The binder covered a stretch of the Thermus single-stranded DNA-binding protein made mostly of β-strands, where charged side chains lay among aliphatic and aromatic ones, and it reached onto neighbouring loops. All structures and binding outcomes described here were computed, not measured.

Target sequence: MNEVVISGVVSQVQERGKVLEITLVGKPHQGAFFRVRLKAFGKVKEALQGTLKEGEAVGVLGSLIAREREGKPSEFEVAVRKTVKLEDGAVKENQRGPYLEGAVNQVLLGGYLGKDPDLRYIPIPASEGEEPGAIALLHARVAARAGDRTVWVTVKAWGETAEAAADALKKGSFVVLRGRYRLESYEKDGEKVFRPVVIAEEFLLQGRNGKAEVEEDEDDLPF

Starting binder sequence: MRREEIEMRDPTPEEEDLLDRALDDFFEQFPDIPRGRIVGVDGLPVDGYSKFLVLFLDDDGDLYVLEVDVDGDFIDKKLAYRRRR

Predicted complex (target, then binder):
């Protein structure tokens, strides 16, 4: 399982050799703005060449693919399979430019963990009379199928979703997830670079029987 | 499994200016979220990754974790705690 459903306003279309690069900008009703970098190859590139224009709203069906670069860590990109123009799309504008209001951003992914997930907690200040708390943040590396290739996907999760995944998943665990594409920035060697991640909103986890019959339930974690 | 806790601190004056821009962007994207104040930050590099984790407490008492990049661009939010009403 490796499926992307995403929509937005075309902010850039650029041909680079045999690849057509497309950037979309959207805002889900209840989410932050996102940008997605898309790649079109072969027949899909030919069908889109000269027909996509900046400022148009589009919907995309695609998949995650491996980003192959000599001597560099494996990353993922989004490959376009099909598009549709959204002629009645709610195109709006803000300080960052035009975007699609009510945009779709969905990723369905199945794969295996390359290592144990990293689980961290952010402490939450307690109000008077209330218990102190924390919110969990999980990072994982998921190996998924992209045709005959393996695509490595950095996955993040928050809160109860993160805790449930950390309790159930280890190196080599199989997982199915639903999430969203997120293009994140970071600094490396004084240079700003962008790395795509998937924010998992839901995990479909294998049953407990796969990890042995362990656990007595622990009642002492009210926090 | 050992669980790692992130330590939160007050922002520096330079960070305050940068985070003010991020908050302006956040409020533009989520106009229904009330104003409020930053109650903690942490600049955590992970695998060469640099950004801020920001605890934002709105005037209604809801607490958010904001992700902000090193240039002050707002990235994402997560509701961490909702005050009972």
């Amino acid at each position: 399982m490796n499926e992307v459903v995403i929509s937005g306003v075309v902010s850039q279309v650029q041909e680079r050799g045999k690849v057509l690069e497309i950037t979309l900008v959207g805002k889900p009703h209840q989410g932050a703005f996102f940008r997605v970098r898309l790649k079109a190859f072969g027949k899909v590139k030919e069908a889109l060449q000269g027909t996509l224009k900046e400022g148009e709203a589009v919907g995309v069906l695609g998949s995650l693919i491996a980003r192959e670069r000599e001597g560099k860590p494996s990353e993922f990109e989004v490959a376009v399979r099909k598009t549709v123009k959204l002629e009645d799309g709610a195109v709006k504008e803000n300080q960052r430019g035009p975007y699609l209001e009510g945009a779709v951003n969905q990723v369905l992914l199945g794969g295996y963990l390359g290592k144990d997930p990293d689980l961290r907690y952010i402490p939450i200040p307690a109000s008077e009379g209330e218990e102190p708390g924390a919110i969990a943040l999980l990072h994982a590396r998921v190996a998924a199928r992209a045709g005959d290739r393996t695509v490595w996907v950095t996955v993040k999760a928050w809160g109860e979703t993160a805790e449930a995944a950390a309790d159930a998943l280890k190196k080599g665990s199989f997982v199915v997830l639903r999430g969203r594409y997120r293009l994140e920035s970071y600094e490396k060697d004084g240079e700003k670079v962008f790395r795509p991640v998937v924010i998992a909103e839901e995990f479909l986890l294998q049953g407990r029987n796969g990890k042995a019959e362990v656990e007595e339930d622990e009642d002492d974690l009210p926090f | 499994m050992r669980r790692e806790e992130i330590e939160m601190r007050d922002p520096t004056p330079e960070e305050e200016d940068l985070l003010d821009r991020a908050l302006d962007d956040f409020f533009e994207q989520f106009p229904d979220i009330p104003r409020g104040r930053i109650v903690g930050v942490d600049g955590l590099p992970v695998d060469g990754y640099s950004k801020f984790l920001v605890l934002f407490l709105d005037d209604d008492g809801d607490l958010y974790v904001l992700e902000v990049d090193v240039d002050g661009d707002f990235i994402d939010k997560k509701l961490a705690y909702r005050r009972r009403r």

Each design was built on the reference, meaning the best design up to that point, and compared with it. Substitutions always refer to the binder, and the residues they contact belong to the target.

The first design carried Q29E and K51N. Binder Q29, in the helix, had hydrogen-bonded to target K27 and F33, while K51, in the third strand, had paired with E184 but sat near the like-charged K156. With both in place, the target was predicted to be engaged worse than by the reference. E29 gained a salt bridge to R96 but lost the K27 bond, and N51 rested against Y186. Packing on target I122 and W158 thinned, which may have outweighed the gains.

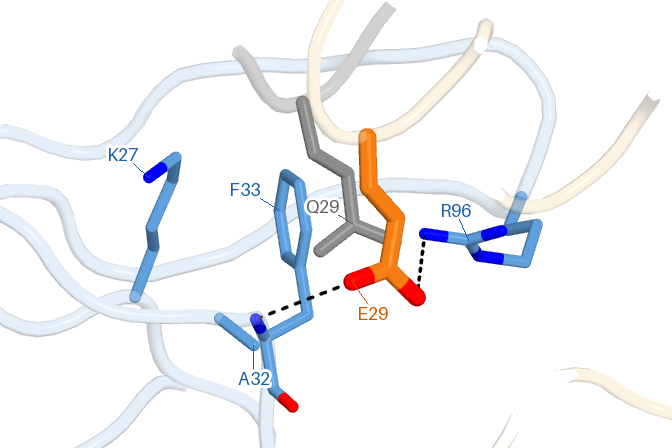
Q29E near target K27, F33 and R96, with the old side chain gray, the new one orange and target residues blue. These views use one predicted model apiece and draw its polar contacts as dashes; some don't hold up in repeat predictions, and the text doesn't count them.

Next came F30L and G48D. Binder F30 had lain against the target loop at G31 and A32, and G48 had only grazed Y186. Predicted binding was greatly reduced, and no reliable complex emerged. Leucine may have covered that small-residue surface less well than a flat ring, though the substitutions were not tested separately.

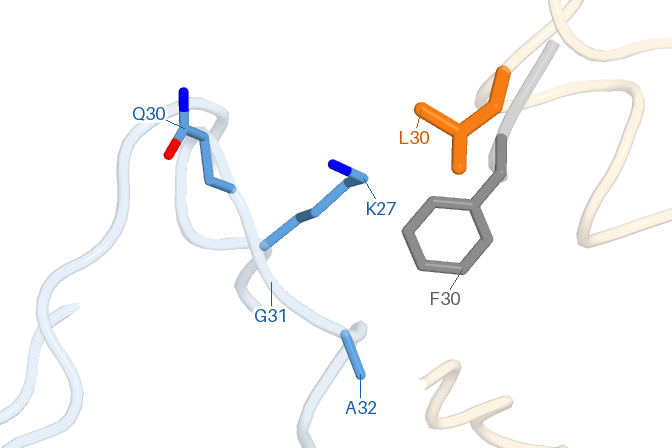
F30L beside target Q30, G31 and A32.

The third design combined E4L, E5M, D69W and D76F. Binder E4 had formed a salt bridge with target R120, D69 with K192 and D76 with R180, while E5 had brushed Y121 and P123. Binding was expected to be far weaker than the reference's, with no dependable pose. Putting hydrophobic side chains in place of acids that faced basic residues was a plausible cause.

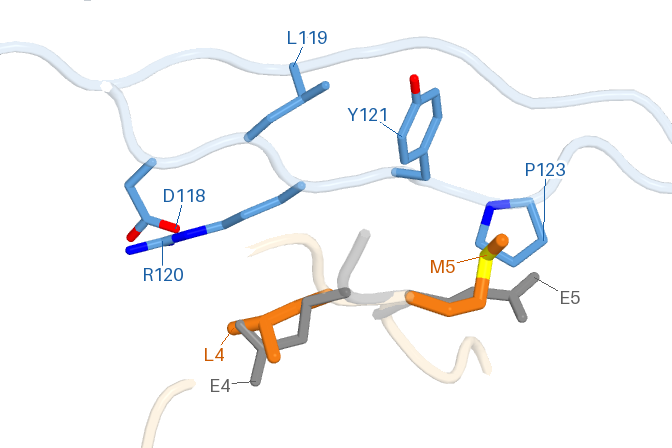
E4L and E5M along target L119, R120, Y121 and P123.

R3T and D25A followed. Binder R3, in the first strand, had contacted target L119, Y121 and D167, and the helical D25 had paired with R96. The variant showed much poorer predicted binding and could not be placed with confidence. Both replacements were short and uncharged, so lost reach and lost charge pairing could each have contributed.

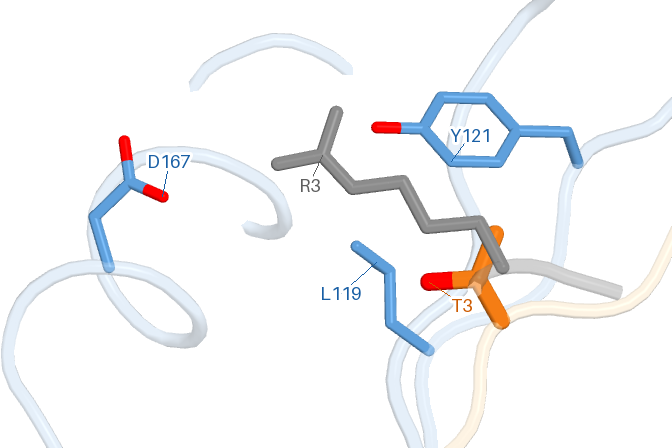
R3T near target L119, Y121 and D167.

The fifth design carried R2K, V46I, K51L and D69S. Binder R2 and V46 had made no lasting contacts, K51 had sat between target K156 and E184, and D69 had bonded to S185 and K192. Together these substitutions favored binding in the prediction, and the design became the reference. K2 paired its backbone with L119 and I46 packed on H139, while L51 and S69 made only glancing contact. Longer strand pairing, new packing and relief of repulsion from K156 may all have helped.

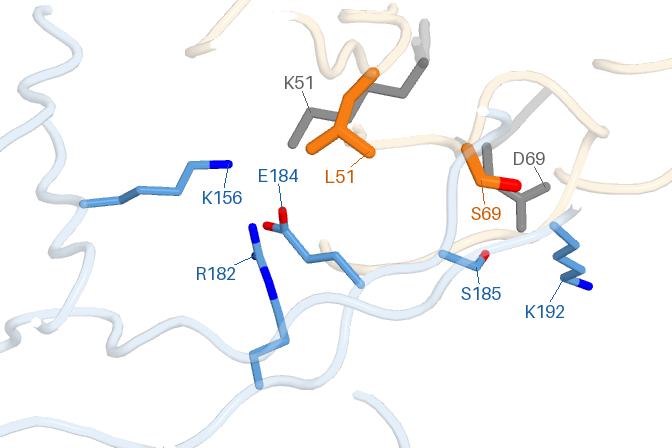
K51L and D69S near target K156, E184, S185 and K192.

F30Y and L51F then enlarged the binder ring lying on target G31 and A32 and the leucine that skimmed K156, E184 and S185. The target was predicted to be engaged far worse than by the reference, and no convincing pose was found. Either the added hydroxyl or the bulkier residue at 51 may have fitted poorly.

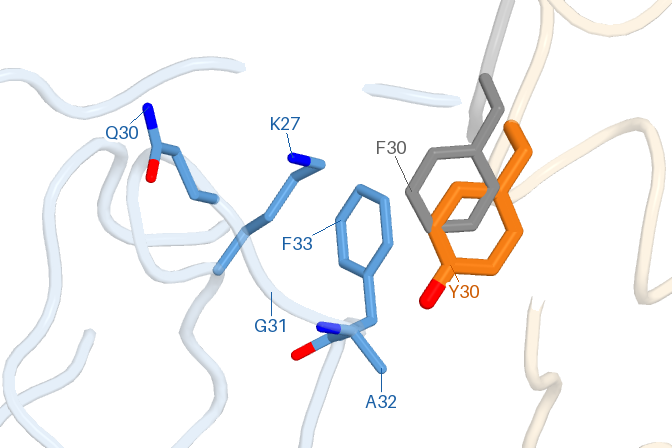
F30Y beside target G31, A32 and F33.

The seventh design brought E28R, E67G, F74I and I75K. Binder E67 had paired with target K156 and R182 and packed on W158, and I75 had rested on R182. E28 had been marginally in touch with N94 and Q95, and F74 with A32. Computed binding fell sharply, leaving no reliable complex. Glycine probably weakened the fourth strand as well as removing its salt bridges, and lysine beside R182 would invite repulsion.

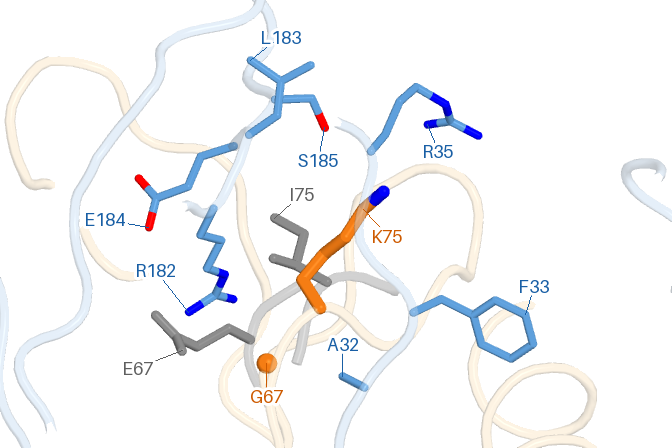
I75K and E67G with target R182, E184 and S185.

D25E and L53I were conservative substitutions at the binder's salt bridge to target R96 and its packing against I122. Binding was expected to be stronger than the reference's, and both were carried forward. Each kept its partner, and binder V39 and Y81 gained contacts around target I124 and P125. Glutamate's reach or isoleucine's preference for strands may have improved the fit, though the contacts did not settle why.

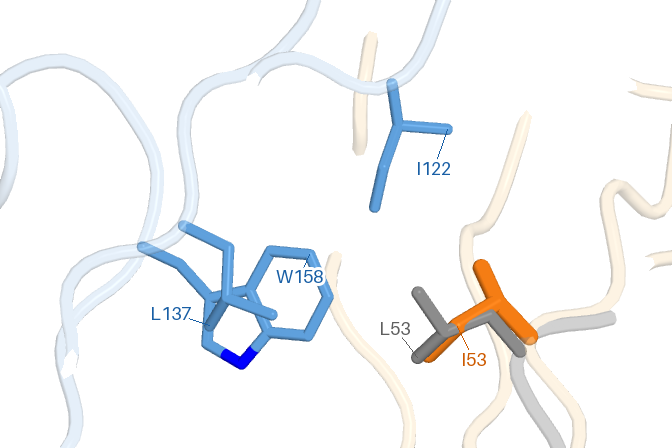
L53I near target I122, L137 and W158.

The ninth design introduced P45T and S50T, in the binder's second and third strands, where the old residues had barely reached target R120 and Y186/E187, respectively. The variant showed better predicted binding and became the reference. The backbone of T45 hydrogen-bonded to R120, T50 paired backbone to backbone with E187, and binder D47 gained a bond to K188. Threonine suits β-strands, so both may have helped present the main chain to the target.

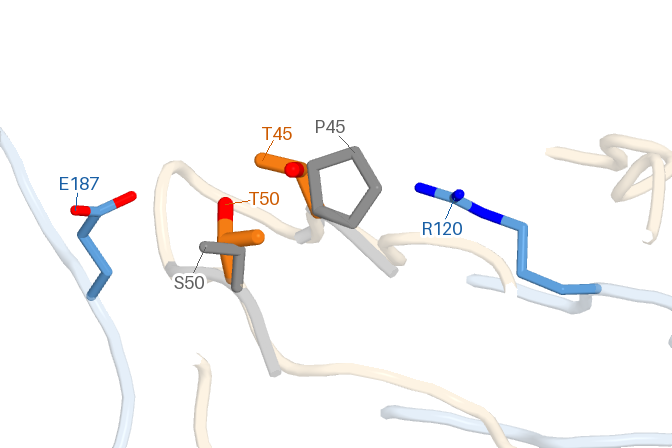
S50T and P45T with target E187 and R120.

E4R and K77W came next. Binder E4 had paired its backbone with target L119 and Y121 and its charge with R120, while K77 had just brushed Q30. The combination was predicted to disfavor binding. R4 found a salt bridge with D118 but faced the like-charged R120, and the binder's first strand lost its backbone bonds to L119. W77 made little contact, so the charge reversal seemed the likelier cause.

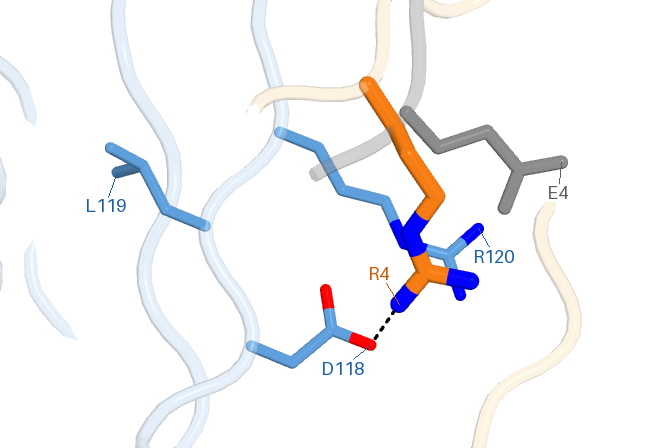
E4R beside target D118, L119 and R120.

The eleventh design combined M1E, E28R, I46K and S69I. Binder M1 had contacted target D116, L119 and A166, E28 had by now paired with R96, I46 had packed on R120 and H139, and S69 on S185. The modelled target was engaged far worse than by the reference, with no trustworthy pose. New positive charges facing R96 and R120, and an acid near D116, could all have been repelled.

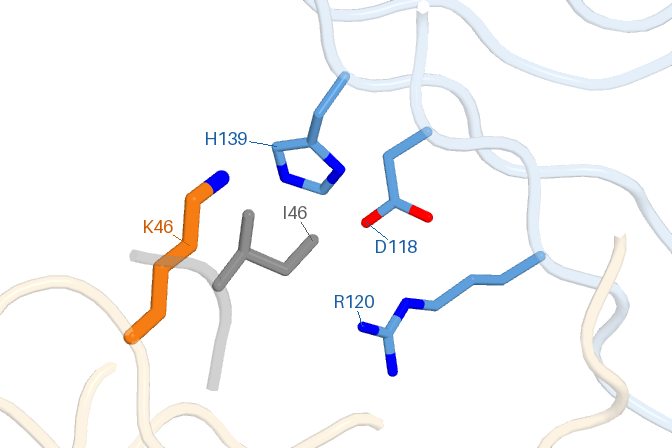
I46K among target D118, R120 and H139.

E5I and I6V altered the end of the binder's first strand. E5 had hardly touched target Y121, whereas I6 had packed on R120 and I122 and bonded to the Y121 backbone. Predicted binding improved, making this the new reference. I5 packed on P123, and V6 kept the backbone bond while resting on Y121 and I122. Compact, β-branched side chains probably suited this extended, largely nonpolar stretch.

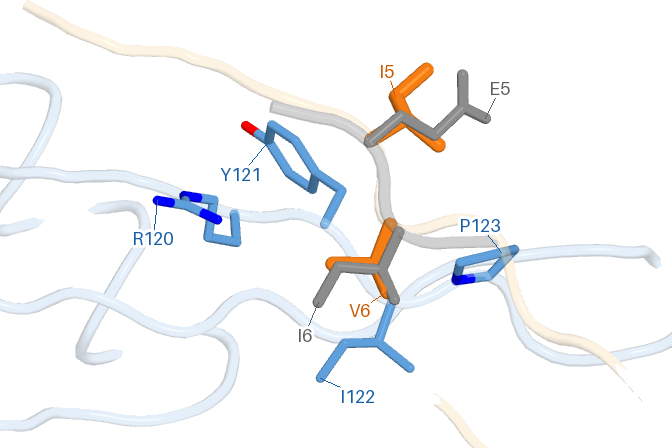
I6V and E5I along target R120, Y121, I122 and P123.

The thirteenth design carried I5Y, E25I, Y49L and A80L. Binder I5 had packed on target P123, E25 had paired with R96, Y49 had spread across Y186, K188, V193 and R195, and A80 had touched I135. Binding was expected to be weaker than the reference's. Y5 shifted to Y121, I25 lost the salt bridge, L49 no longer reached V193, and binder M1 lost contacts. L80 added packing on I124, apparently too little to compensate.

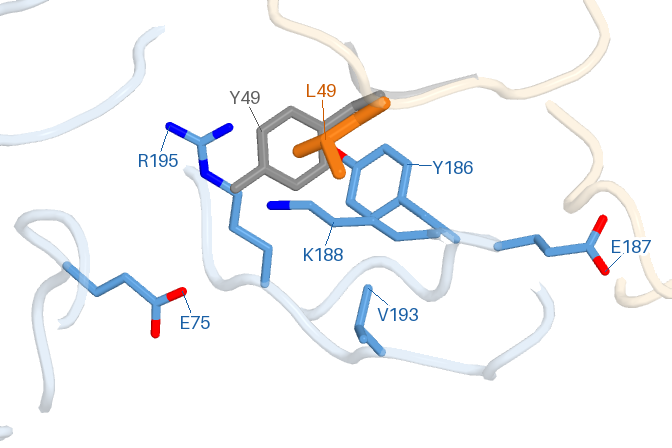
Y49L against target Y186, K188, V193 and R195.

Y49E and D76W replaced that same broadly packed binder tyrosine and the aspartate paired with target R180 and R182. The variant showed far poorer predicted binding and gave no reliable complex. Glutamate likely could not replace the ring's packing, and tryptophan offered the arginines no countercharge.

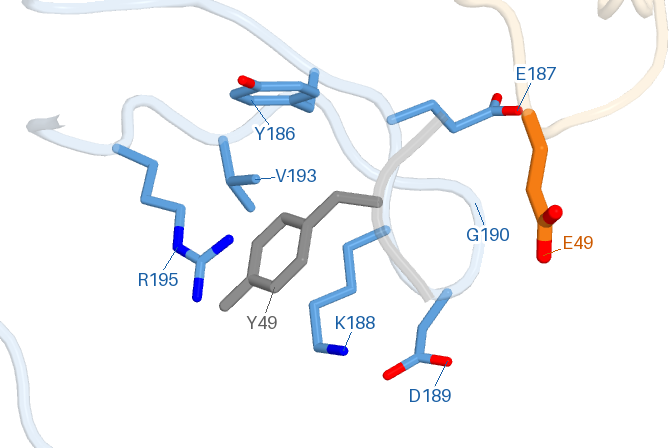
Y49E laid onto the earlier design's pose, with target Y186, K188, V193 and R195.

E4A, F30W, G48D and Y49W were then made together. Binder E4 had paired with target R120, F30 had covered Q30 through A32, G48 had grazed E187 and K188, and Y49 had packed on the patch around Y186. The set was predicted to disfavor binding. A4 kept its backbone bonds but lost the salt bridge, W30 lost Q30, W49 lost K188, and D48 found no stable partner. The larger rings seemed to fit less fully. Because a pose survived here, G48D alone probably did not explain the second design's collapse.

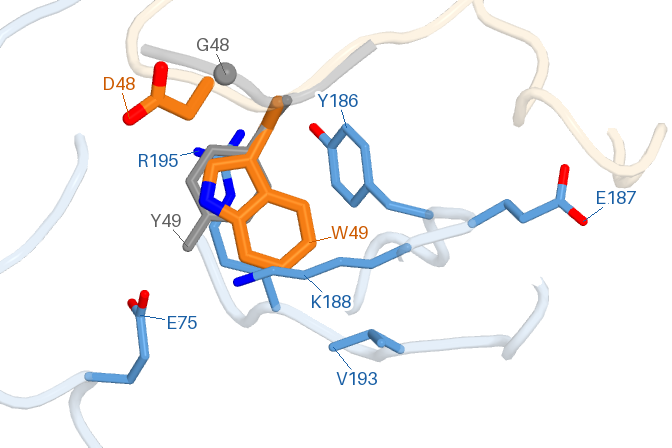
Y49W and G48D near target Y186, E187, K188 and R195.

The best design overall was the twelfth, with a confidently modelled interface and far better predicted binding than the start. It carried R2K, E5I, I6V, D25E, P45T, V46I, S50T, K51L, L53I and D69S.

Final binder sequence: MKREIVEMRDPTPEEEDLLDRALDEFFEQFPDIPRGRIVGVDGLTIDGYTLFIVLFLDDDGDLYVLEVSVDGDFIDKKLAYRRRR

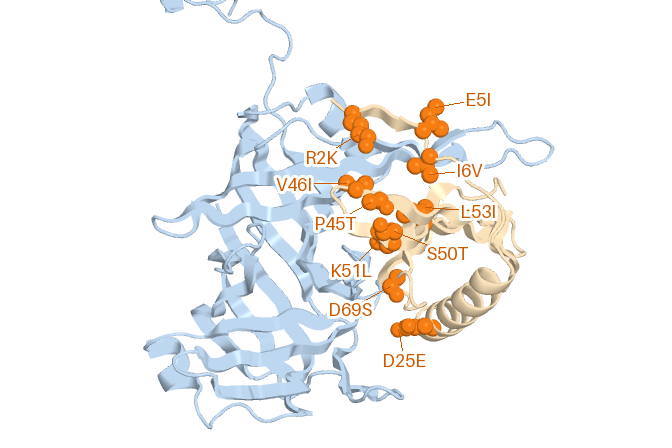
The final complex, with the target pale blue, the binder pale orange and side chains that differ from the start shown as orange spheres.

Since substitutions always came in groups, preferences at single positions remained inferences. The predictions favored backbone pairing at two sites, binder residues 2, 4 and 6 with target L119 and Y121, and binder T50 with target E187. They favored β-branched side chains at binder positions 5, 6, 45, 46, 50 and 53, mostly around target R120 through P123 and H139. Binder F30 suited the target's G31/A32 loop and Y49 the Y186 patch, with neither smaller nor larger replacements appearing in an improved design.

The predictions also favored acids opposite the target's basic residues: binder E4 at R120, E25 and E28 at R96, E67 at K156, and D76 at R180 and R182. The acid at binder position 69 was dispensable, with serine accepted there. They weighed against reversing or removing the other acids, placing lysine against target R120 or R182, and adding bulky side chains at binder positions 69 and 76 or an aromatic ring at 51.